The target is a TolC family protein from Flavobacteriaceae, possibly a single domain of it: MLLKITAIKKLNLELAERIEHKNQVKFFEGISSSFDLRQAQTQLYSAQQEYLQAMLDIINKKAELDAILSTLNN

The starting binder is a nanobody (VHH): QVQLVESGGGLVQAGGSLRLSCAASGILVINYPMAWYRQDPGKQRALVARIMMSGLTYYDDSVKGRFTISRDNAKNTVHLQMNSLKPEDTAVYYCNAGRVGSPNPYWGQGTQVTVSS

The predicted pose of the binder on its target:
Amino acid sequence: MLLKITAIKKLNLELAERIEHKNQVKFFEGISSSFDLRQAQTQLYSAQQEYLQAMLDIINKKAELDAILSTLNN
Amino acid sequence: QVQLVESGGGLVQAGGSLRLSCAASGILVINYPMAWYRQDPGKQRALVARIMMSGLTYYDDSVKGRFTISRDNAKNTVHLQMNSLKPEDTAVYYCNAGRVGSPNPYWGQGTQVTVSS
């Protein structure tokens, strides 16, 4: 379950990264406004945080399981 | 406290190669979008290459096929492999780490690359 969630979050991150880069290029070329770029960057920031949280959830779950296994072996 | 330290710059003849390194402390390079910028005298810093948190890479058109950005997680470094160097590649190269929306992107001190004809 957590690995599937992390894979989905990574795909969402990739999409947000592609959109932000496309808007950055348009902004440098004078085709789009700084507002459009800022909107794409806000979505990218959200996708970054969600991906990092998904990775943290895996680390926390592994630590929880290790603690349970240690208790059972005692 | 984050620190980015560039190395690998220098003087090289046209057609030659250099490998720039950016050693990070205080952050893990895998958790940040990383980039190389370069600055010509009297001009603003220009993006050369980006490597995103997902691993996607982007390059300025002037360097595509000649430069490669990469991440070394074991050494916590980012590299820029620069091949087929041209005199117009002469610049100060800066390493950058910054999540979009973060108030404080991190910059290195820069490393000089000089390509003689």

The site is a helical surface formed by target residues K10 to Q24 and Q41 to M55. In the binder, numbered sequentially along its chain, CDR2 supplies most contacts. R50 forms a salt bridge with target E20, M53 and S54 hydrogen-bond to target E17, and M52, L56 and Y58 pack nearby. From CDR3, V100 reaches target Q41 and L44.

All structures and effects on binding here come from calculation, not experiment. Substitutions always refer to the binder, and each mutant is built on and compared with the best design so far, the baseline.

The first mutant is V29I+P33I+M53V+Y58F. In CDR1, V29 has no steady contact and P33 grazes target Q48. M53 packs against target Q48 and L52, and Y58 against H21. Predicted binding is improved, and this becomes the baseline. V53 keeps the backbone hydrogen bond to target E17 and packs on L13 and Q48, while F58 covers R18 as well as H21. I33 brushes target L44 and Q48, I29 makes no steady contact, and L56 loses target E14. Compact valine and nonpolar phenylalanine may fit these helices better, though no substitution can be credited alone.

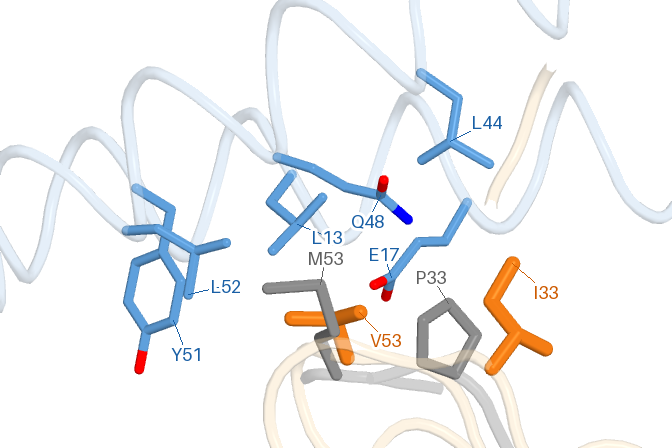
M53V and P33I near target L13, E17, L44 and Q48, with old side chains gray, new ones orange and target residues blue. The close-ups each come from a single predicted structure, whose polar contacts are dashed; some don't hold up in repeat predictions, and the text doesn't count them.

Next comes N31V+S54N+L56Q+V100R. N31 skims target L52, S54 sits against L13 and bonds to E17, L56 rests on R18, and V100 lies on Q41, L44 and Y45. The mutant ranks far worse, with no reliable bound structure. Larger or more polar side chains may disturb these close contacts.

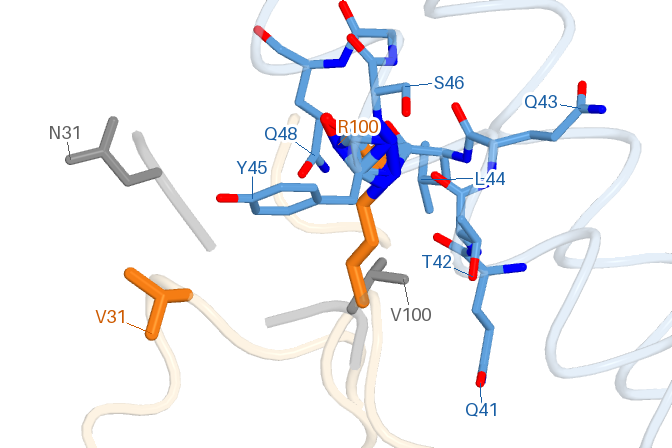
V100R and N31V with target Q41, L44, Y45 and Q48.

I30E+S54G+F58V+R99Q replaces the serine bonded to target E17 and the ring over R18 and H21. I30 has no steady partner, and R99 only brushes target Q49. The calculation strongly disfavors it and cannot place the binder with confidence. Glycine has no hydroxyl to offer the glutamate, and valine covers less surface than a ring, so either could contribute.

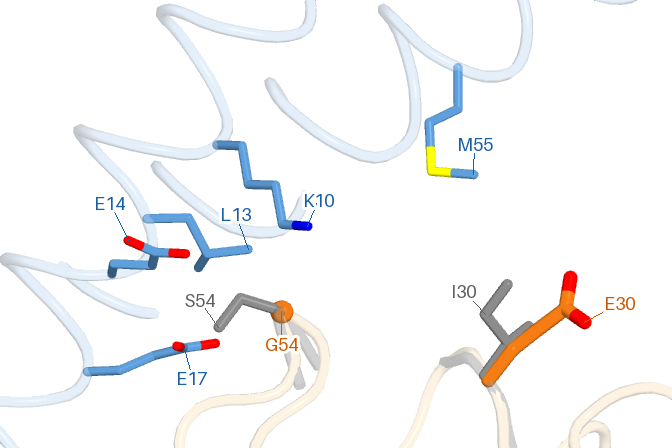
S54G and I30E, superposed on the baseline pose, near target K10, L13 and E17.

In M52A+F58Y+V100Q, the outgoing residues pack on target E17, on R18 and H21, and on Q41, L44 and Y45, respectively. Predicted binding is greatly reduced, and the pose is uncertain. Tyrosine already served at 58 in the starting design, so suspicion falls more on the shortened side chain at 52 or the polar one at 100.

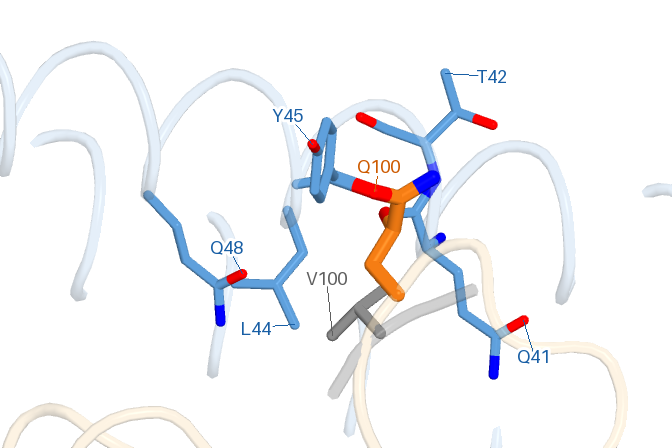
V100Q among target Q41, L44, Y45 and Q48.

S54M+L56P alters two CDR2 residues, one bonded to target E17 and one resting on R18. This pair ranks far below the baseline, and no dependable complex emerges. Methionine cannot replace the hydroxyl's hydrogen bond, and proline may distort the loop.

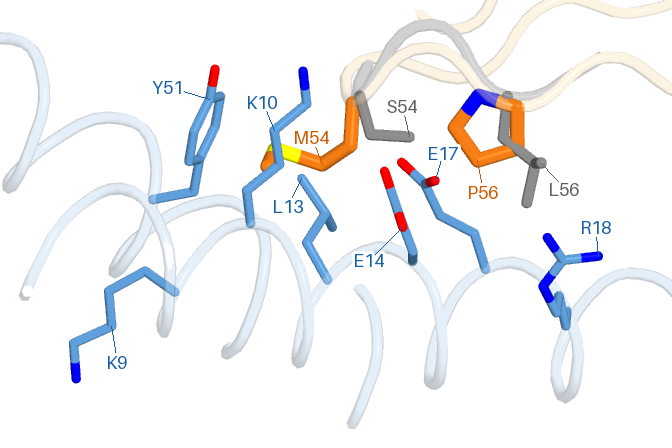
S54M and L56P, overlaid on the baseline pose, beside target L13, E17 and R18.

N31D+R50H+V53I changes the asparagine near target L52, the valine against L13 and Q48, and the arginine that pairs with E20 and hydrogen-bonds to H21 and Q24. The modelled interaction gets much weaker, with no trustworthy pose. Histidine, shorter and mostly uncharged, probably cannot maintain arginine's network.

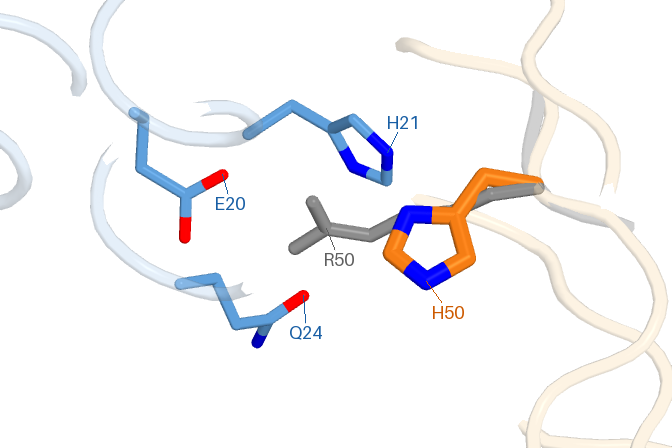
R50H, superposed on the baseline pose, facing target E20, H21 and Q24.

With R50L+M52W+L56R+V100S, the residues replaced contact target E20, E17, R18 and the patch around L44, respectively. It is predicted to bind far more weakly, and its position is unresolved. Leucine cannot form the salt bridge, and an arginine at 56 may repel target R18.

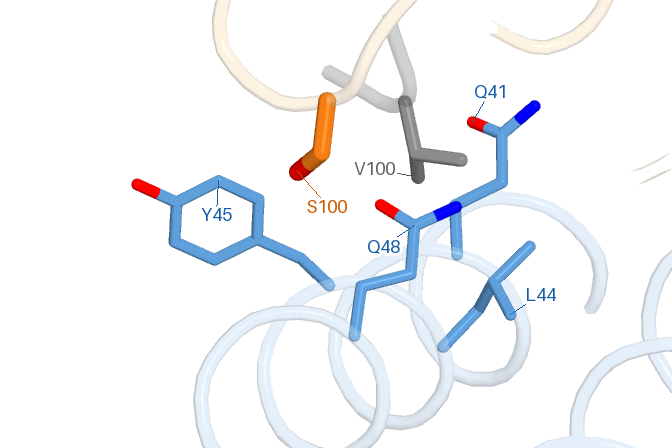
V100S, overlaid on the baseline pose, near target Q41, L44 and Y45.

N31G+G98A+S102A involves N31, which just reaches target L52, and two CDR3 residues without steady contacts. The calculation favors this mutant, which becomes the baseline. G31 grazes target Q48, and neither alanine gains a lasting partner. The contacts do not explain the gain, though altered loop flexibility might.

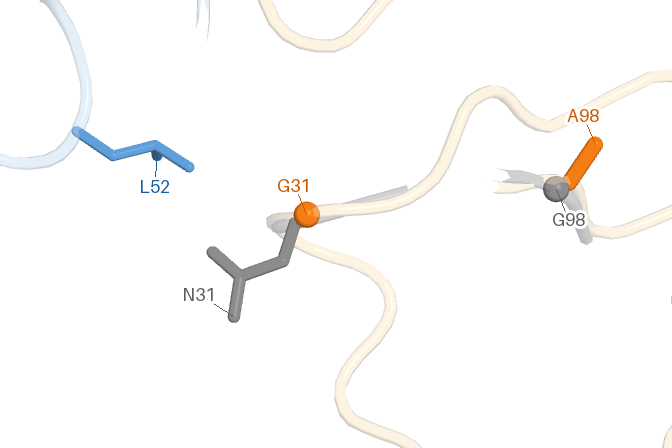
N31G and G98A, shown with target L52.

V53M+S54Y+L56V+F58D spans the CDR2 stretch that contacts target L13, E17, R18, H21 and Q48. Predicted binding drops sharply, and no convincing pose remains. Tyrosine may be too bulky for serine's place, and aspartate gives up the ring's broad packing surface.

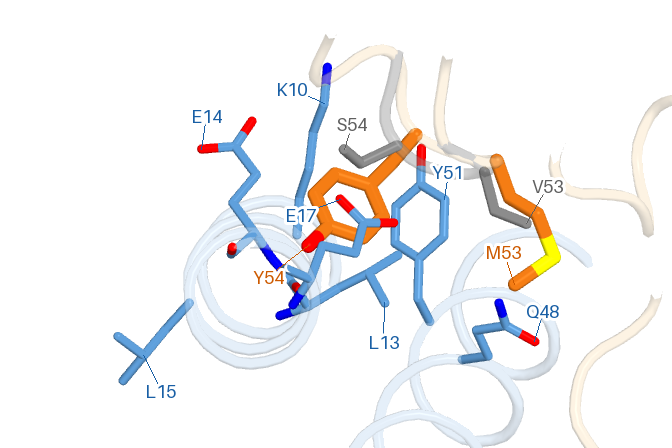
S54Y and V53M, superposed on the baseline pose, near target L13, E17 and Q48.

In I30L+I33Y+S54Y, I30 has no steady contact, I33 lightly touches target L44 and Q48, and S54 bonds to E17. The result ranks much worse and has no reliable pose. Tyrosine retains a hydroxyl at 54 but holds it much farther from the backbone, probably too far to do serine's job.

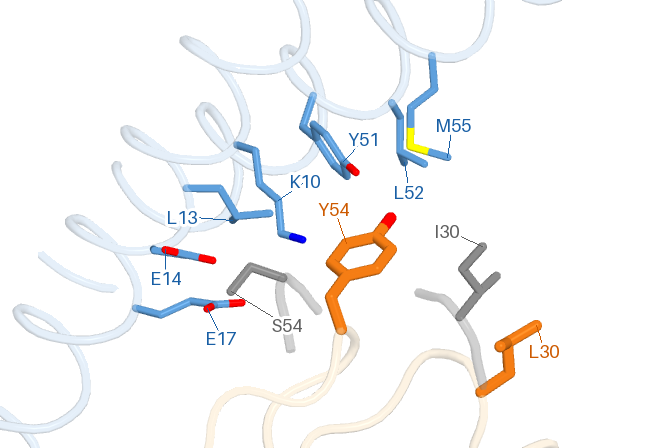
S54Y and I30L with target L13, E17, Y51 and M55.

I30P+R50K+S54Y+F58L changes the noncontacting I30 together with the partners of target E20, E17 and H21. It is heavily disfavored by the calculation, which leaves the binding geometry in doubt. S54Y again appears in a poor mutant, although lysine's fewer hydrogen-bond donors or the missing ring at 58 could also matter.

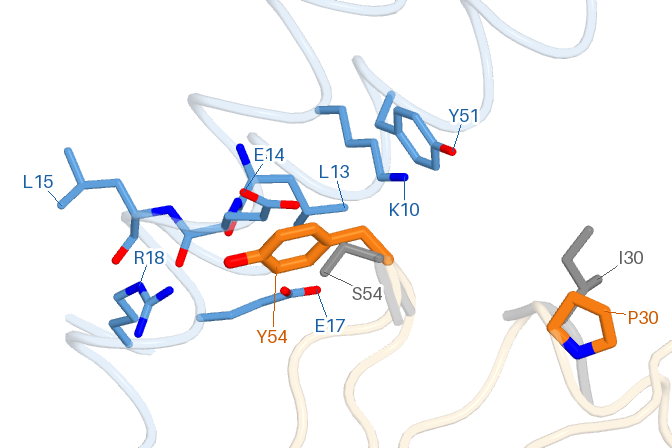
S54Y and I30P, overlaid on the baseline pose, near target L13, E17 and Y51.

M52Q+V53L+L56Y replaces side chains packed on target E17, on L13 and Q48, and on R18, respectively. The modelled interaction weakens greatly, without a well-defined complex. Extra bulk at 53 and 56 may shift the loop away from its hydrogen bonds to target E17.

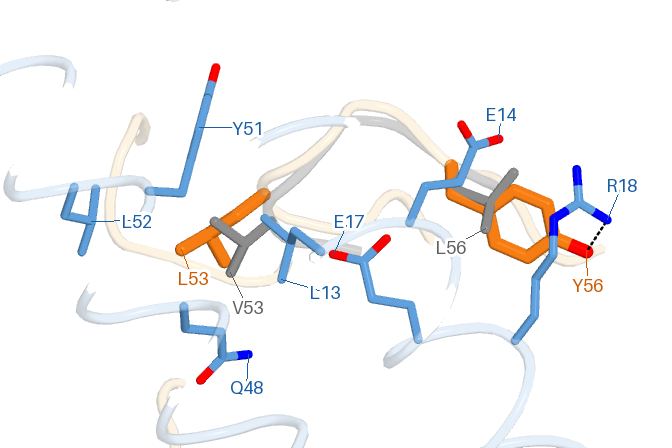
V53L and L56Y beside target L13, E17, R18 and Q48.

T57A+P103K changes one residue in CDR2 and one in CDR3, neither in steady contact with the target. This mutant is predicted to bind more tightly and is carried forward as the baseline. Neither new residue gains a steady contact, so the effect is presumably indirect.

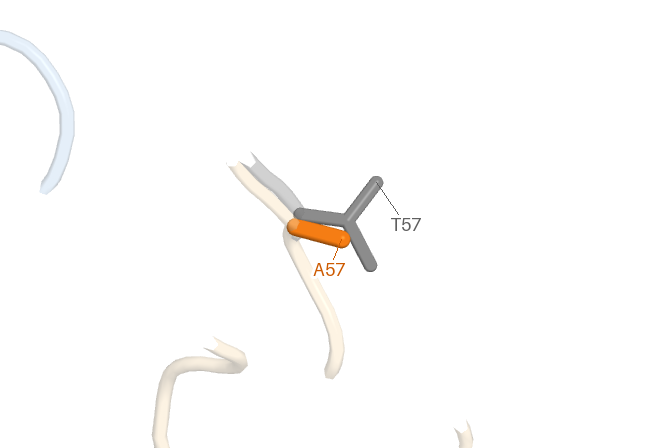
T57A, with no target residue close enough to be drawn.

In I33F+R50K+L56Y, I33 brushes target L44 and Q48, R50 engages E20, H21 and Q24, and L56 lies on R18. Predicted binding is much reduced. Here the new contacts can be read: F33 packs on target L44 and Y56 on R18, but V53 loses a contact it has in the baseline, with L52. K50 keeps only the hydrogen bond to target H21. The lost salt bridge is a likely cause, suggesting that positive charge alone cannot replace arginine's reach and shape.

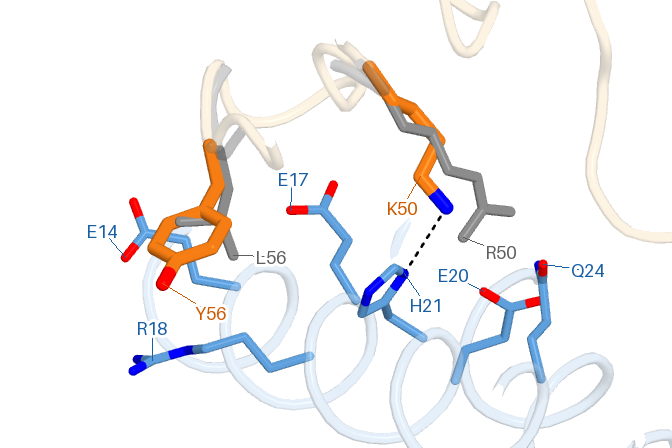
R50K and L56Y with target R18, E20, H21 and Q24.

G31N+I33D+F58K alters light CDR1 contacts with target L44, Q48 and L52, and the ring over R18 and H21. It ranks far worse and cannot be positioned reliably. Asparagine was accommodated at 31 earlier, so the new charges are likelier causes: aspartate near target L44 and lysine near R18.

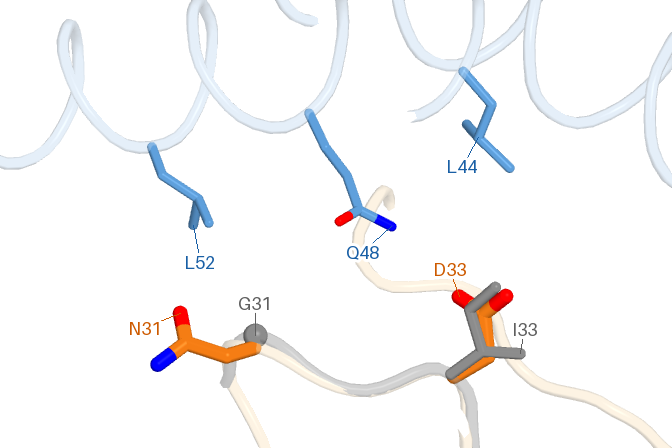
G31N and I33D, superposed on the baseline pose, near target L44, Q48 and L52.

R50G+V53A+F58I replaces the arginine paired with target E20, the valine now nestled among L13, Q48, Y51 and L52, and the ring on R18 and H21. The calculation disfavors it by a wide margin and finds no credible pose. Every new side chain is smaller, probably sacrificing both the salt bridge and close packing.

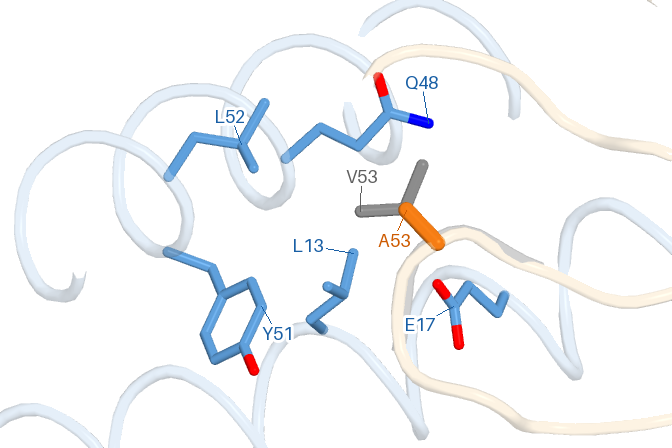
V53A, overlaid on the baseline pose, among target L13, Q48, Y51 and L52.

The best design therefore carries V29I+N31G+P33I+M53V+T57A+Y58F+G98A+S102A+P103K. It ranks far better than the start, and its predicted interface is confident.

Its sequence is: QVQLVESGGGLVQAGGSLRLSCAASGILIIGYIMAWYRQDPGKQRALVARIMVSGLAFYDDSVKGRFTISRDNAKNTVHLQMNSLKPEDTAVYYCNAARVGAKNPYWGQGTQVTVSS

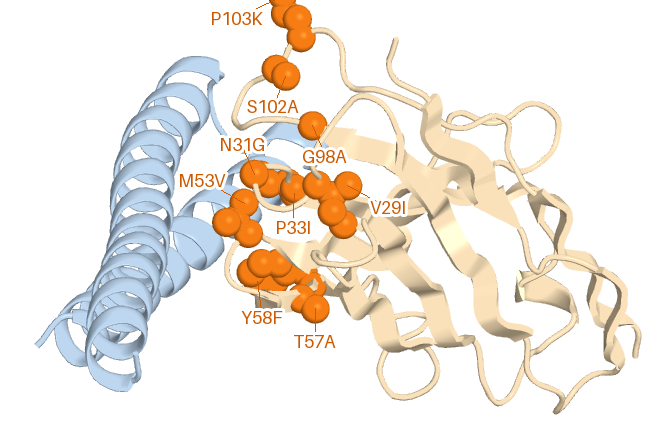
The final complex, target pale blue and binder pale orange, with side chains that differ from the start as orange spheres.

Against this target, the predictions favor an interface carried by CDR2. They favor arginine at 50 for target E20, H21 and Q24, and a small hydroxyl-bearing serine at 54, which joins the backbone of 53 in hydrogen-bonding to target E17. Nonpolar side chains surround these bonds: M52 on target E17, V53 among L13, Q48, Y51 and L52, L56 on R18, and F58 over R18 and H21. In CDR3, V100 covers target Q41, L44 and Y45.

The calculations argue against replacing R50, even with lysine, or S54, and against removing the ring at 58, adding positive charge near target R18 or making position 100 polar. These warnings are inferences, since every substitution came with others. Predicted gains instead accompany modest nonpolar adjustments at 53 and 58, and changes at the margins that leave the central contacts intact.